# Designing a nanobody against Elongin-B

Target, Elongin-B: MDVFLMIRRQKTTIFTDAKENTTVAELKRMIEGILKVQPVDQRLYNQDNDVMEDDSTLQDYGVTVSTAKAQAPAQLGLTFRNEVGDFETLDMTPYSAPPDLPEVMKNQEASNGQEQVA

Starting nanobody, numbered sequentially along the chain: QVQLVESGGGVVQPGRSLRLSCAASGSNFRIAAAGWYRQAPGKQRELVASIYYDIGRTNYADSVKGRFTISRDNSKNTMYLQMNSLKPEDTAVYYCYAMASDDSGDPWPDFYAYWGQGTQVTVSS

Backbone model:
């Protein structure tokens, strides 16, 4: 069950995927591999700007296969610990809605009524 | 604006290969993620493959793992789907998508999904 993510910090935007049951700790380890910052120095935020706890899953924060699609991913905020040991202020612009799907795809999806995002 | 144009579709026998291309054009844009959906008649669309440009990772639907390979050529702003060992079940219209932003230096650029018009792949026994 794949969920699709847009992880944003300052000038950095990372698109990737995970599972609904991926823990926040596991996601921080993936980010460490990309950005070279240890998980203890990372803070993740969900779309409502709640701090995401290490032992919780993405699903616990509303990131599901129905809400986090490849063309409309879940936006997560990311901050790092600064030089004095405090976390930086979250500086994240709200995610904009994607353009509509091609008309042929809309018609077939609209017939089942569940996947169209406009 | 970004425009995506698919090519490489056609009719092939089972077991054969096709390579789809998705060429992006426009001015002052950056693609951060892209991929392919497909939709067979009377079925819901399904994600086939994704590629994440900044991290270099790929994702595949279980039904195509080991047979399909997504790749890109940044110098041509073109993404590819190599489809090997094609089966009748792979018959569909294939649509590429890209998550792209204006390459303006904005520290918080908006990303939008862009879509191609689709290319038909038919695998007939």
């Amino acid at each position: 069950m794949d969920v699709f993510l847009m992880i944003r910090r300052q000038k950095t935007t990372i698109f990737t995927d995970a599972k609904e049951n991926t823990t926040v700790a596991e996601l921080k380890r993936m980010i460490e591999g990309i950005l070279k910052v240890q998980p203890v120095d990372q803070r993740l935020y969900n779309q409502d700007n709640d701090v995401m706890e290490d032992d919780s899953t993405l699903q616990d924060y509303g990131v599901t296969v129905s809400t986090a699609k490849a063309q409309a991913p879940a936006q997560l905020g990311l901050t790092f610990r600064n030089e004095v040991g405090d976390f930086e202020t979250l500086d994240m612009t709200p995610y904009s809605a994607p353009p509509d799907l091609p008309e042929v795809m809309k018609n077939q999806e609209a017939s089942n009524g569940q996947e169209q995002v406009a | 604006q970004v425009q995506l144009v698919e090519s490489g579709g056609g009719v092939v026998q089972p077991g054969r290969s096709l390579r789809l291309s998705c060429a992006a054009s426009g001015s002052n844009f950056r693609i951060a993620a892209a991929g392919w959906y497909r939709q067979a008649p009377g079925k819901q669309r399904e994600l086939v493959a994704s590629i994440y440009y900044d991290i270099g990772r790929t994702n595949y639907a279980d039904s195509v793992k080991g047979r399909f390979t997504i790749s890109r050529d940044n110098s041509k702003n073109t993404m590819y789907l190599q489809m090997n060992s094609l089966k009748p079940e792979d018959t569909a219209v294939y649509y590429c998508y890209a998550m792209a932003s204006d390459d303006s230096g904005d520290p918080w650029p908006d990303f939008y999904a862009y879509w191609g018009q689709g290319t038909q792949v038919t695998v007939s026994s």

None of these binders was made or tested; all structures and binding effects were computed predictions.

## CDR1 beside the target's F15

The first mutant carried A32G, at an alanine that rested against target F15. Predicted affinity rose, and A32G entered the parent sequence, the best design so far. Glycine only grazed F15, but binder Q39, M99 and A113 gained contacts with target M105, P73 and P98, respectively. Removing the methyl group may have let the nanobody settle more closely.

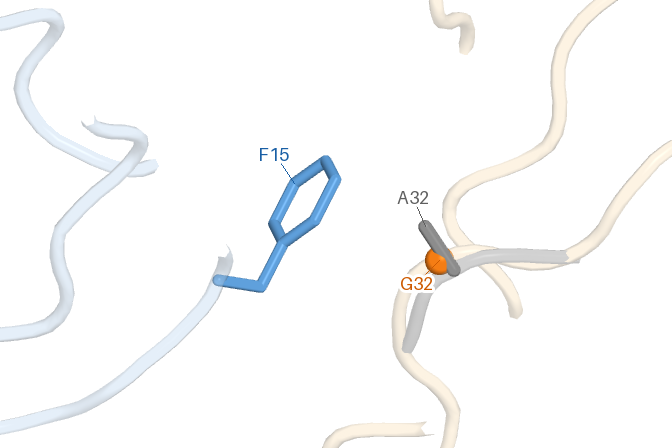
A32G beside target F15, with the old side chain gray, the new orange and the target blue. Only one of the repeated predictions is pictured each time, with dashes for its possible hydrogen bonds; the description keeps to bonds found in a majority of the models.

## CDR2 and CDR3 along the target's strand

I55W, N59R, F111Y and Y114R came together. Binder I55 had touched target I34, N59 had hydrogen-bonded to target D2 and D17, and F111 had covered target T13 and F15; Y114 had no steady partner. Predicted binding was far weaker. No reliable pose emerged to show whether the larger side chains had crowded the interface.

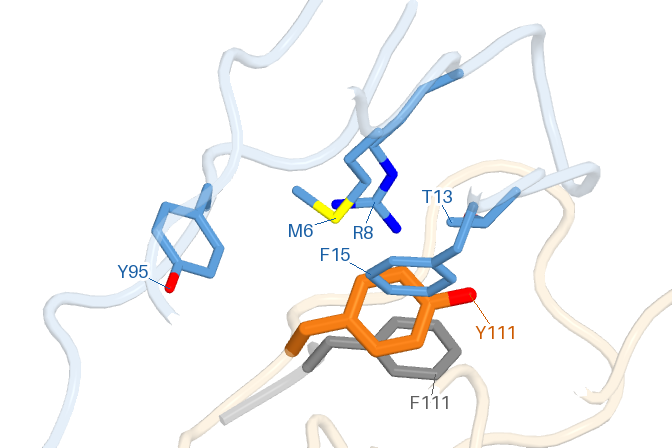
F111Y overlaid on the parent's pose, near target T13 and F15.

The next mutant combined Y52I, R57T, Y97W and Y114W. Binder Y52 had lain across target F15, T16 and D17, hydrogen-bonding to D17. R57 had formed a hydrogen bond to target T16 and a salt bridge with D17, and Y97 had touched target A70 and Q71. Predicted affinity fell sharply. The binding mode was uncertain, though replacing two partners of D17 plausibly contributed.

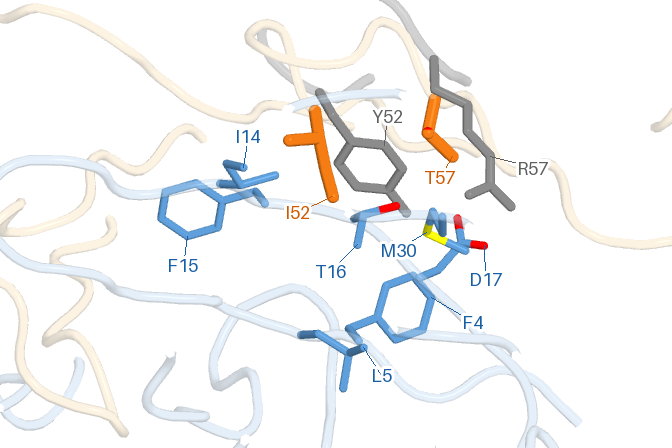
Y52I and R57T overlaid on the parent's pose, near target F15, T16 and D17.

Y52D alone exchanged that same ring for a carboxylate. It scored far below the parent sequence. The nanobody shifted, D52 hydrogen-bonded to the backbone of target T13, and binder A33 lost target F15. Aspartate probably offered too little nonpolar surface and was repelled by target D17.

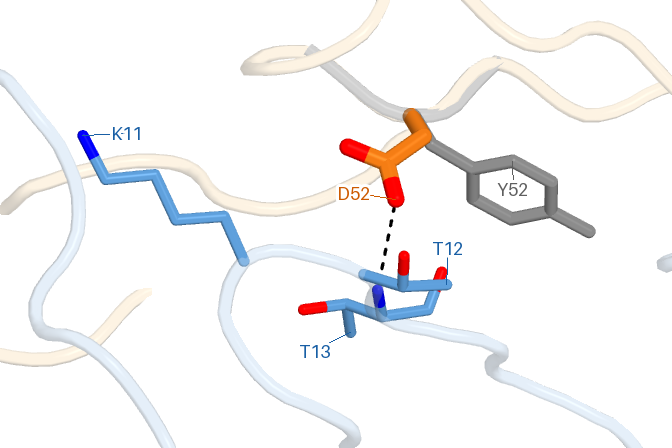
Y52D with target K11, T12 and T13, in the mutant's pose.

I55V, N59T, Y97V and P107R altered the binder's contacts with target I34, D2/D17, A70/Q71 and K11, respectively. Predicted affinity decreased greatly. Without a dependable pose, the cause remained open.

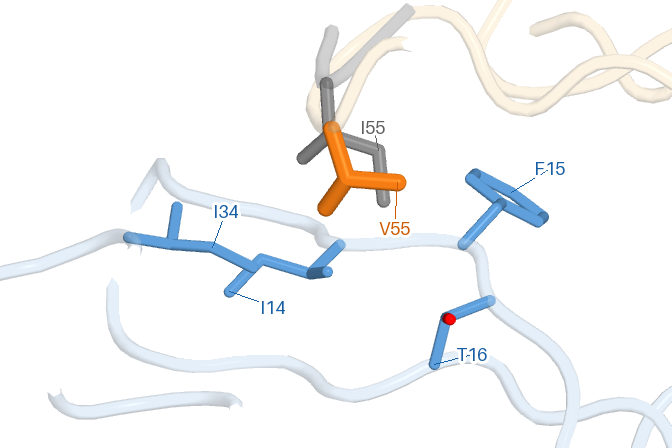
I55V near target T16 and I34.

Y52H, R57G, N59Q and P107I replaced three partners of target D17 and the proline against target K11. The set was expected to reduce affinity severely. Its contacts could not be assigned, but disruption around D17 was a reasonable suspect.

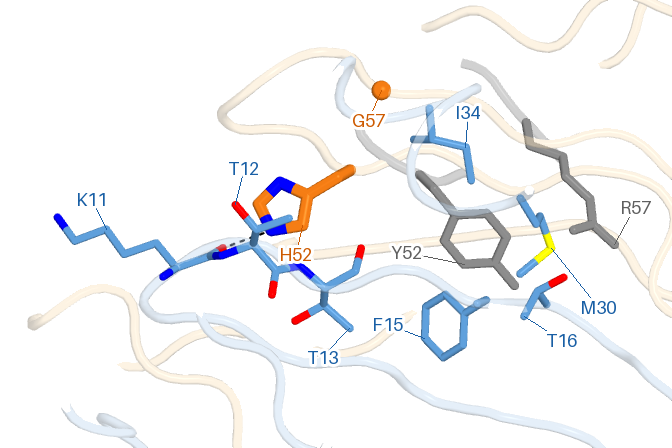
Y52H and R57G with target T13, F15 and T16.

Another mutant carried I55S, F111L, Y112R and Y114F. The first three positions had touched target I34, T13/F15 and S96, respectively. Predicted binding was much weaker. S55 only brushed the target, L111 moved to target Y95, R112 and F114 had no steady partners, and binder Y52 lost target D17. Reduced nonpolar packing in both loops probably contributed.

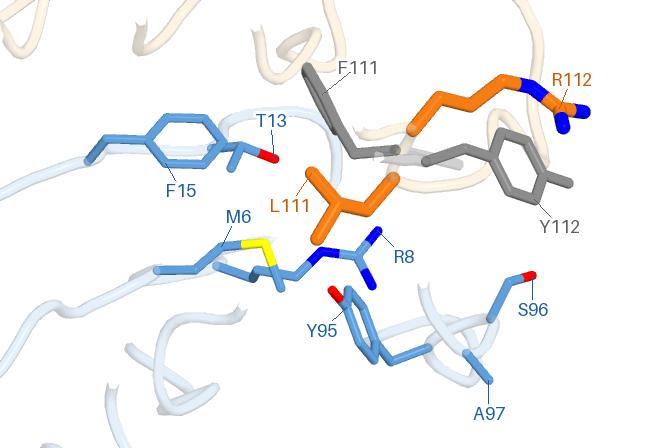
F111L and Y112R with target T13, F15, Y95 and S96.

Y52F, P109E and A113L followed. Besides the Y52 hydrogen bond to target D17, these involved the P109 backbone hydrogen bond to target R8 and the A113 contacts with target Q71, P98 and P99. Predicted affinity increased, and all three joined the parent sequence. F52 lost the hydrogen bond but kept its packing and added target F4. E109 retained the backbone bond, L113 touched Q71, and binder Y37 gained a hydrogen bond to the Q71 backbone. The ring at 52 apparently mattered more than its hydroxyl, although no single substitution could be credited.

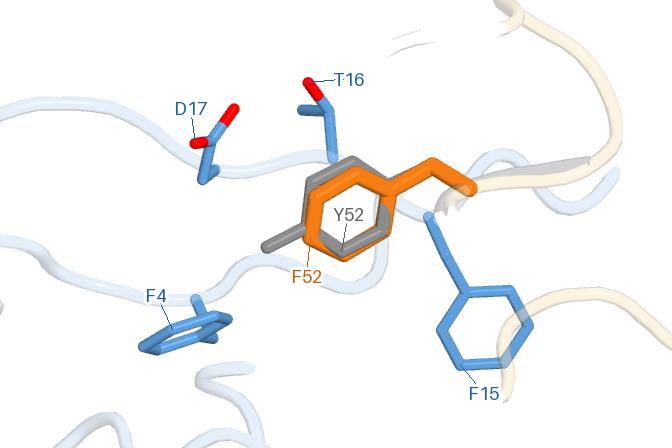
Y52F with target F4, F15, T16 and D17, in the mutant's pose.

S50T, F52Y, W108L and F111I restored that hydroxyl and changed three other sites. Binder S50 had grazed target F4 and A70, W108 had touched target K11, and F111 had covered target M6, T13 and F15. Predicted affinity fell. Y52 regained the D17 bond but lost F4, I111 lost T13, and L108 moved to target T93. The lost packing may have outweighed the recovered bond.

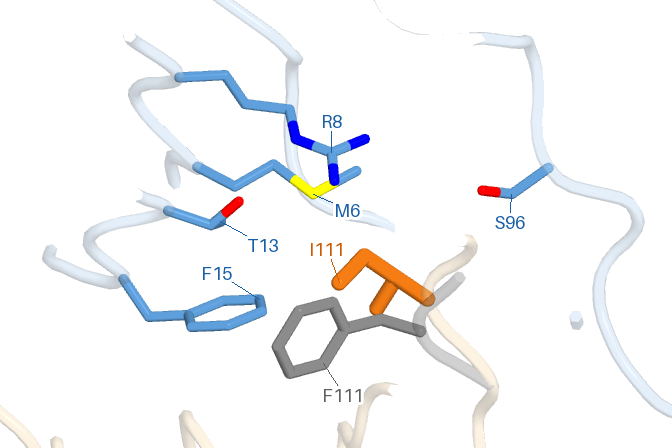
F111I with target M6, T13 and F15, in the mutant's pose.

## The aromatic contacts and their rim

G32L, F52L, D54N and Y97D changed the ring at 52 and three light contacts: G32 with target F15, D54 with target T13 and I14, and Y97 with target A70. This mutant scored far below the parent sequence. It had no trustworthy pose, but bulk at 32 and loss of the ring at 52 were plausible causes.

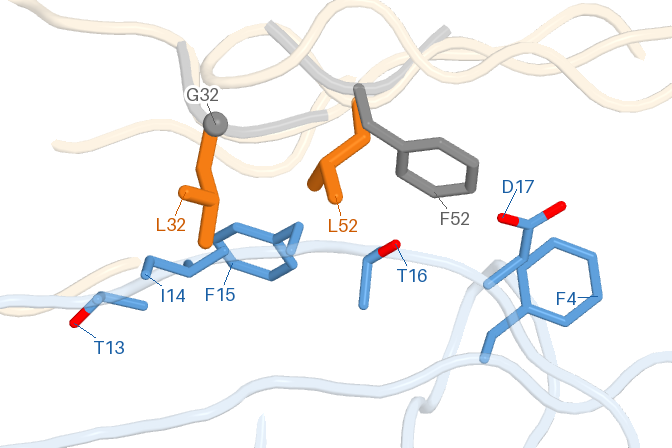
F52L and G32L overlaid on the parent's pose, near target F4 and F15.

S50R, T58I, Y97R and W108D replaced residues that had skimmed target F4/A70, D17 and A70, respectively, plus the tryptophan against target K11. Predicted affinity was essentially unchanged, and the parent sequence stayed. The nanobody adopted a different pose, with R97 hydrogen-bonded to target T16 and salt-bridged to D17, so the result said little about tolerance in the original arrangement.

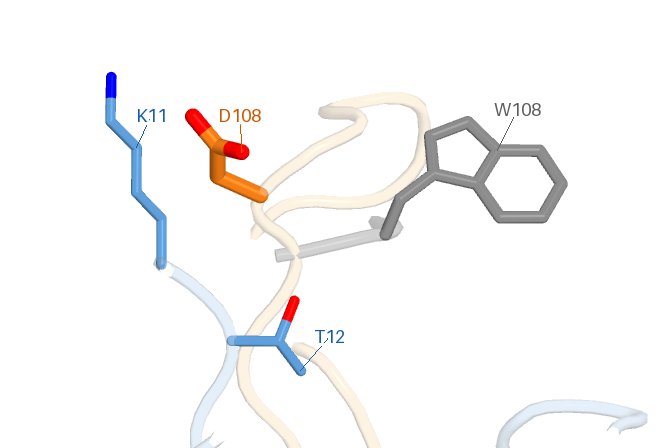
W108D with target K11 and T12, in the mutant's pose.

R30Y, F111L and Y112K altered the ring over target M6, T13 and F15, along with the glancing contacts of R30 to target T13 and Y112 to target P102. Predicted affinity fell steeply, and no pose was convincing. Both mutants containing F111L had fared badly, suggesting a need for the ring without isolating it.

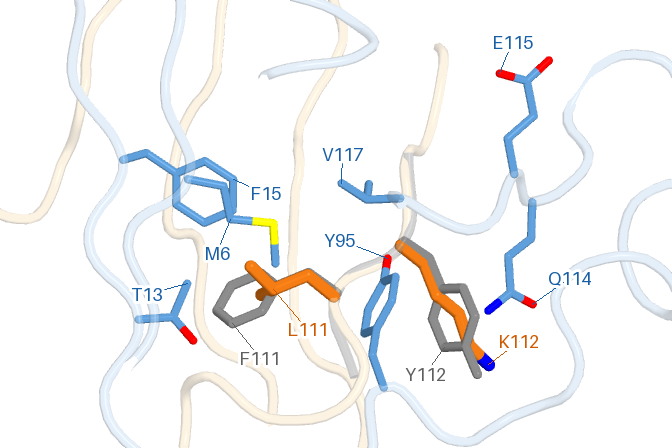
F111L and Y112K overlaid on the parent's pose, near target M6, T13 and F15.

S50G removed the small side chain bordering target F4 and A70. Predicted binding was weaker. G50 made no steady contact, and binder Y37 lost its bond to the target Q71 backbone. Glycine may have loosened the strand leading into CDR2.

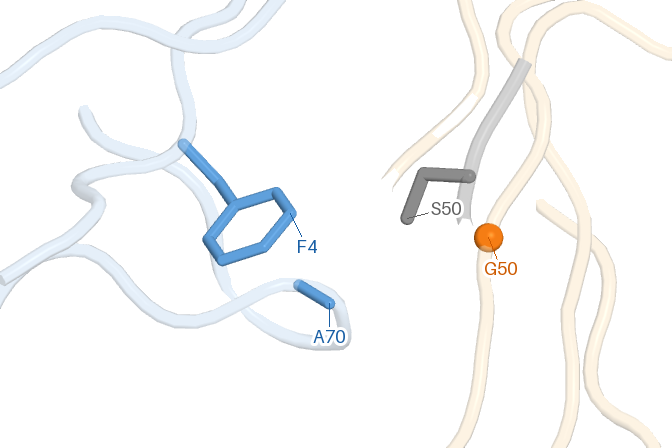
S50G beside target F4 and A70.

S101A changed a CDR3 residue with no steady target partner. It scored about level with the parent sequence and was not kept. Alanine made no lasting contact either, which probably explained the indifference.

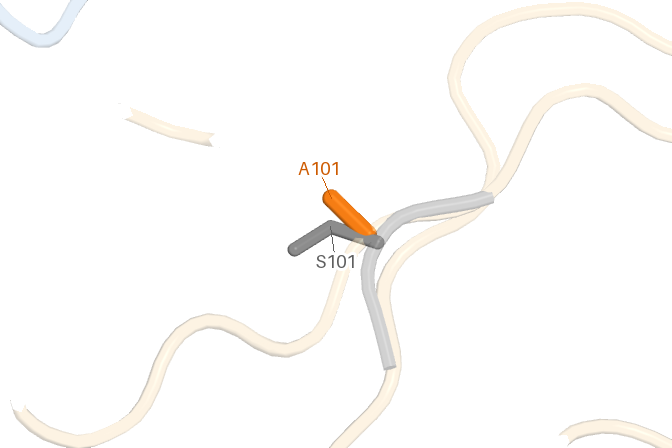
S101A, with no target residue near enough to draw.

F52S replaced the ring spanning target F4, F15, T16 and D17. Predicted affinity decreased sharply. The pose shifted, S52 retained only F15, and binder M99 lost target Q71. Like aspartate, serine seemed too small and polar to cover this surface.

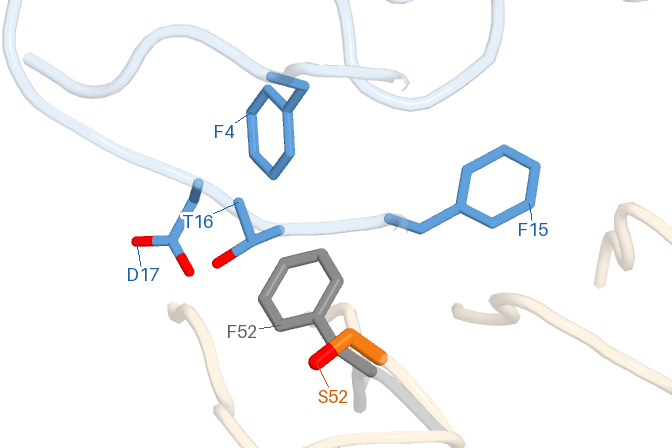
F52S with target F4, F15, T16 and D17.

F52M, Y112N and Y114Q replaced the same ring, the tyrosine grazing target P102 and a tyrosine without a steady partner. Together they were expected to reduce affinity. M52 kept target F4, F15 and T16 but not D17, and binder M99 lost target Q71 and P73. Flexible, nonpolar methionine may have been a partial stand-in for the ring, though its effect was not isolated.

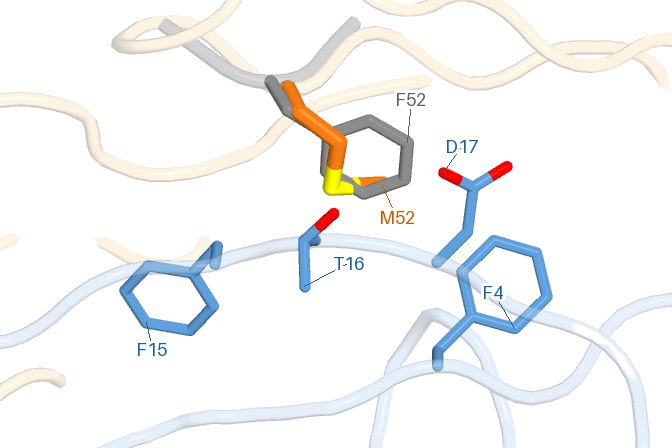
F52M with target F4, F15, T16 and D17.

## CDR3 from base to tip

M99W, S104T, D106G and W108R all lay in CDR3. M99 had touched target F15, Q71 and P73, S104 had no steady partner, and D106 had grazed target K11, against which W108 rested. Predicted binding was stronger, and all four were kept. W99 contacted target M6, F15 and P73 and hydrogen-bonded to the target A70 backbone. T104 and G106 made no steady contacts, while R108 sat near the like charge of target R8. The broad indole and its NH donor may have outweighed that repulsion, but the substitutions were never separated.

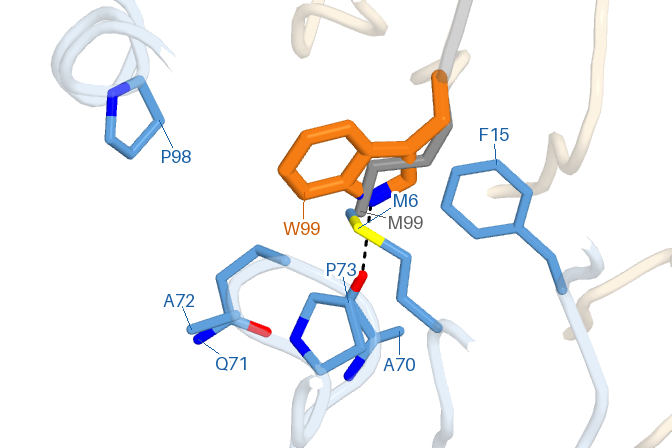
M99W with target M6, F15, A70 and P73, in the mutant's pose.

## The whole interface

The best design overall: QVQLVESGGGVVQPGRSLRLSCAASGSNFRIGAAGWYRQAPGKQRELVASIFYDIGRTNYADSVKGRFTISRDNSKNTMYLQMNSLKPEDTAVYYCYAWASDDTGGPREDFYLYWGQGTQVTVSS

It carried A32G, Y52F, M99W, S104T, D106G, W108R, P109E and A113L. Its predicted affinity was far above the starting nanobody's, and its interface was modelled with confidence.

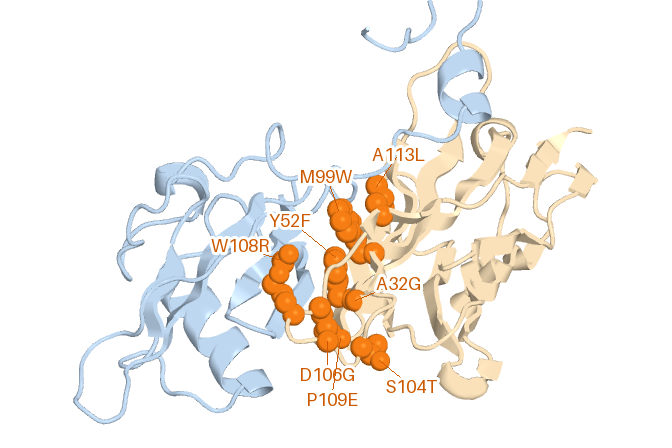
The final complex, with the target pale blue, the binder pale orange and substituted side chains as orange spheres.

The predictions favored aromatic cover around target F15, supplied by binder F52, W99 and F111, with glycine nearby at 32. The evidence for a ring was firmest at 52; positions 99 and 111 changed only in combinations. Target D17 was met by a positive charge at binder R57 and a hydrogen-bonding amide at N59, while nonpolar I55 lay against target M30 and I34. The framework contributed too, with Y37 on target Q71, L47 on target F4 and A70, and W115 on target P102 and M105.

The predictions disfavored small polar or acidic residues at binder position 52 and glycine at 50. Less directly, they argued against replacing F111 with an aliphatic residue or changing several partners of target D17 at once.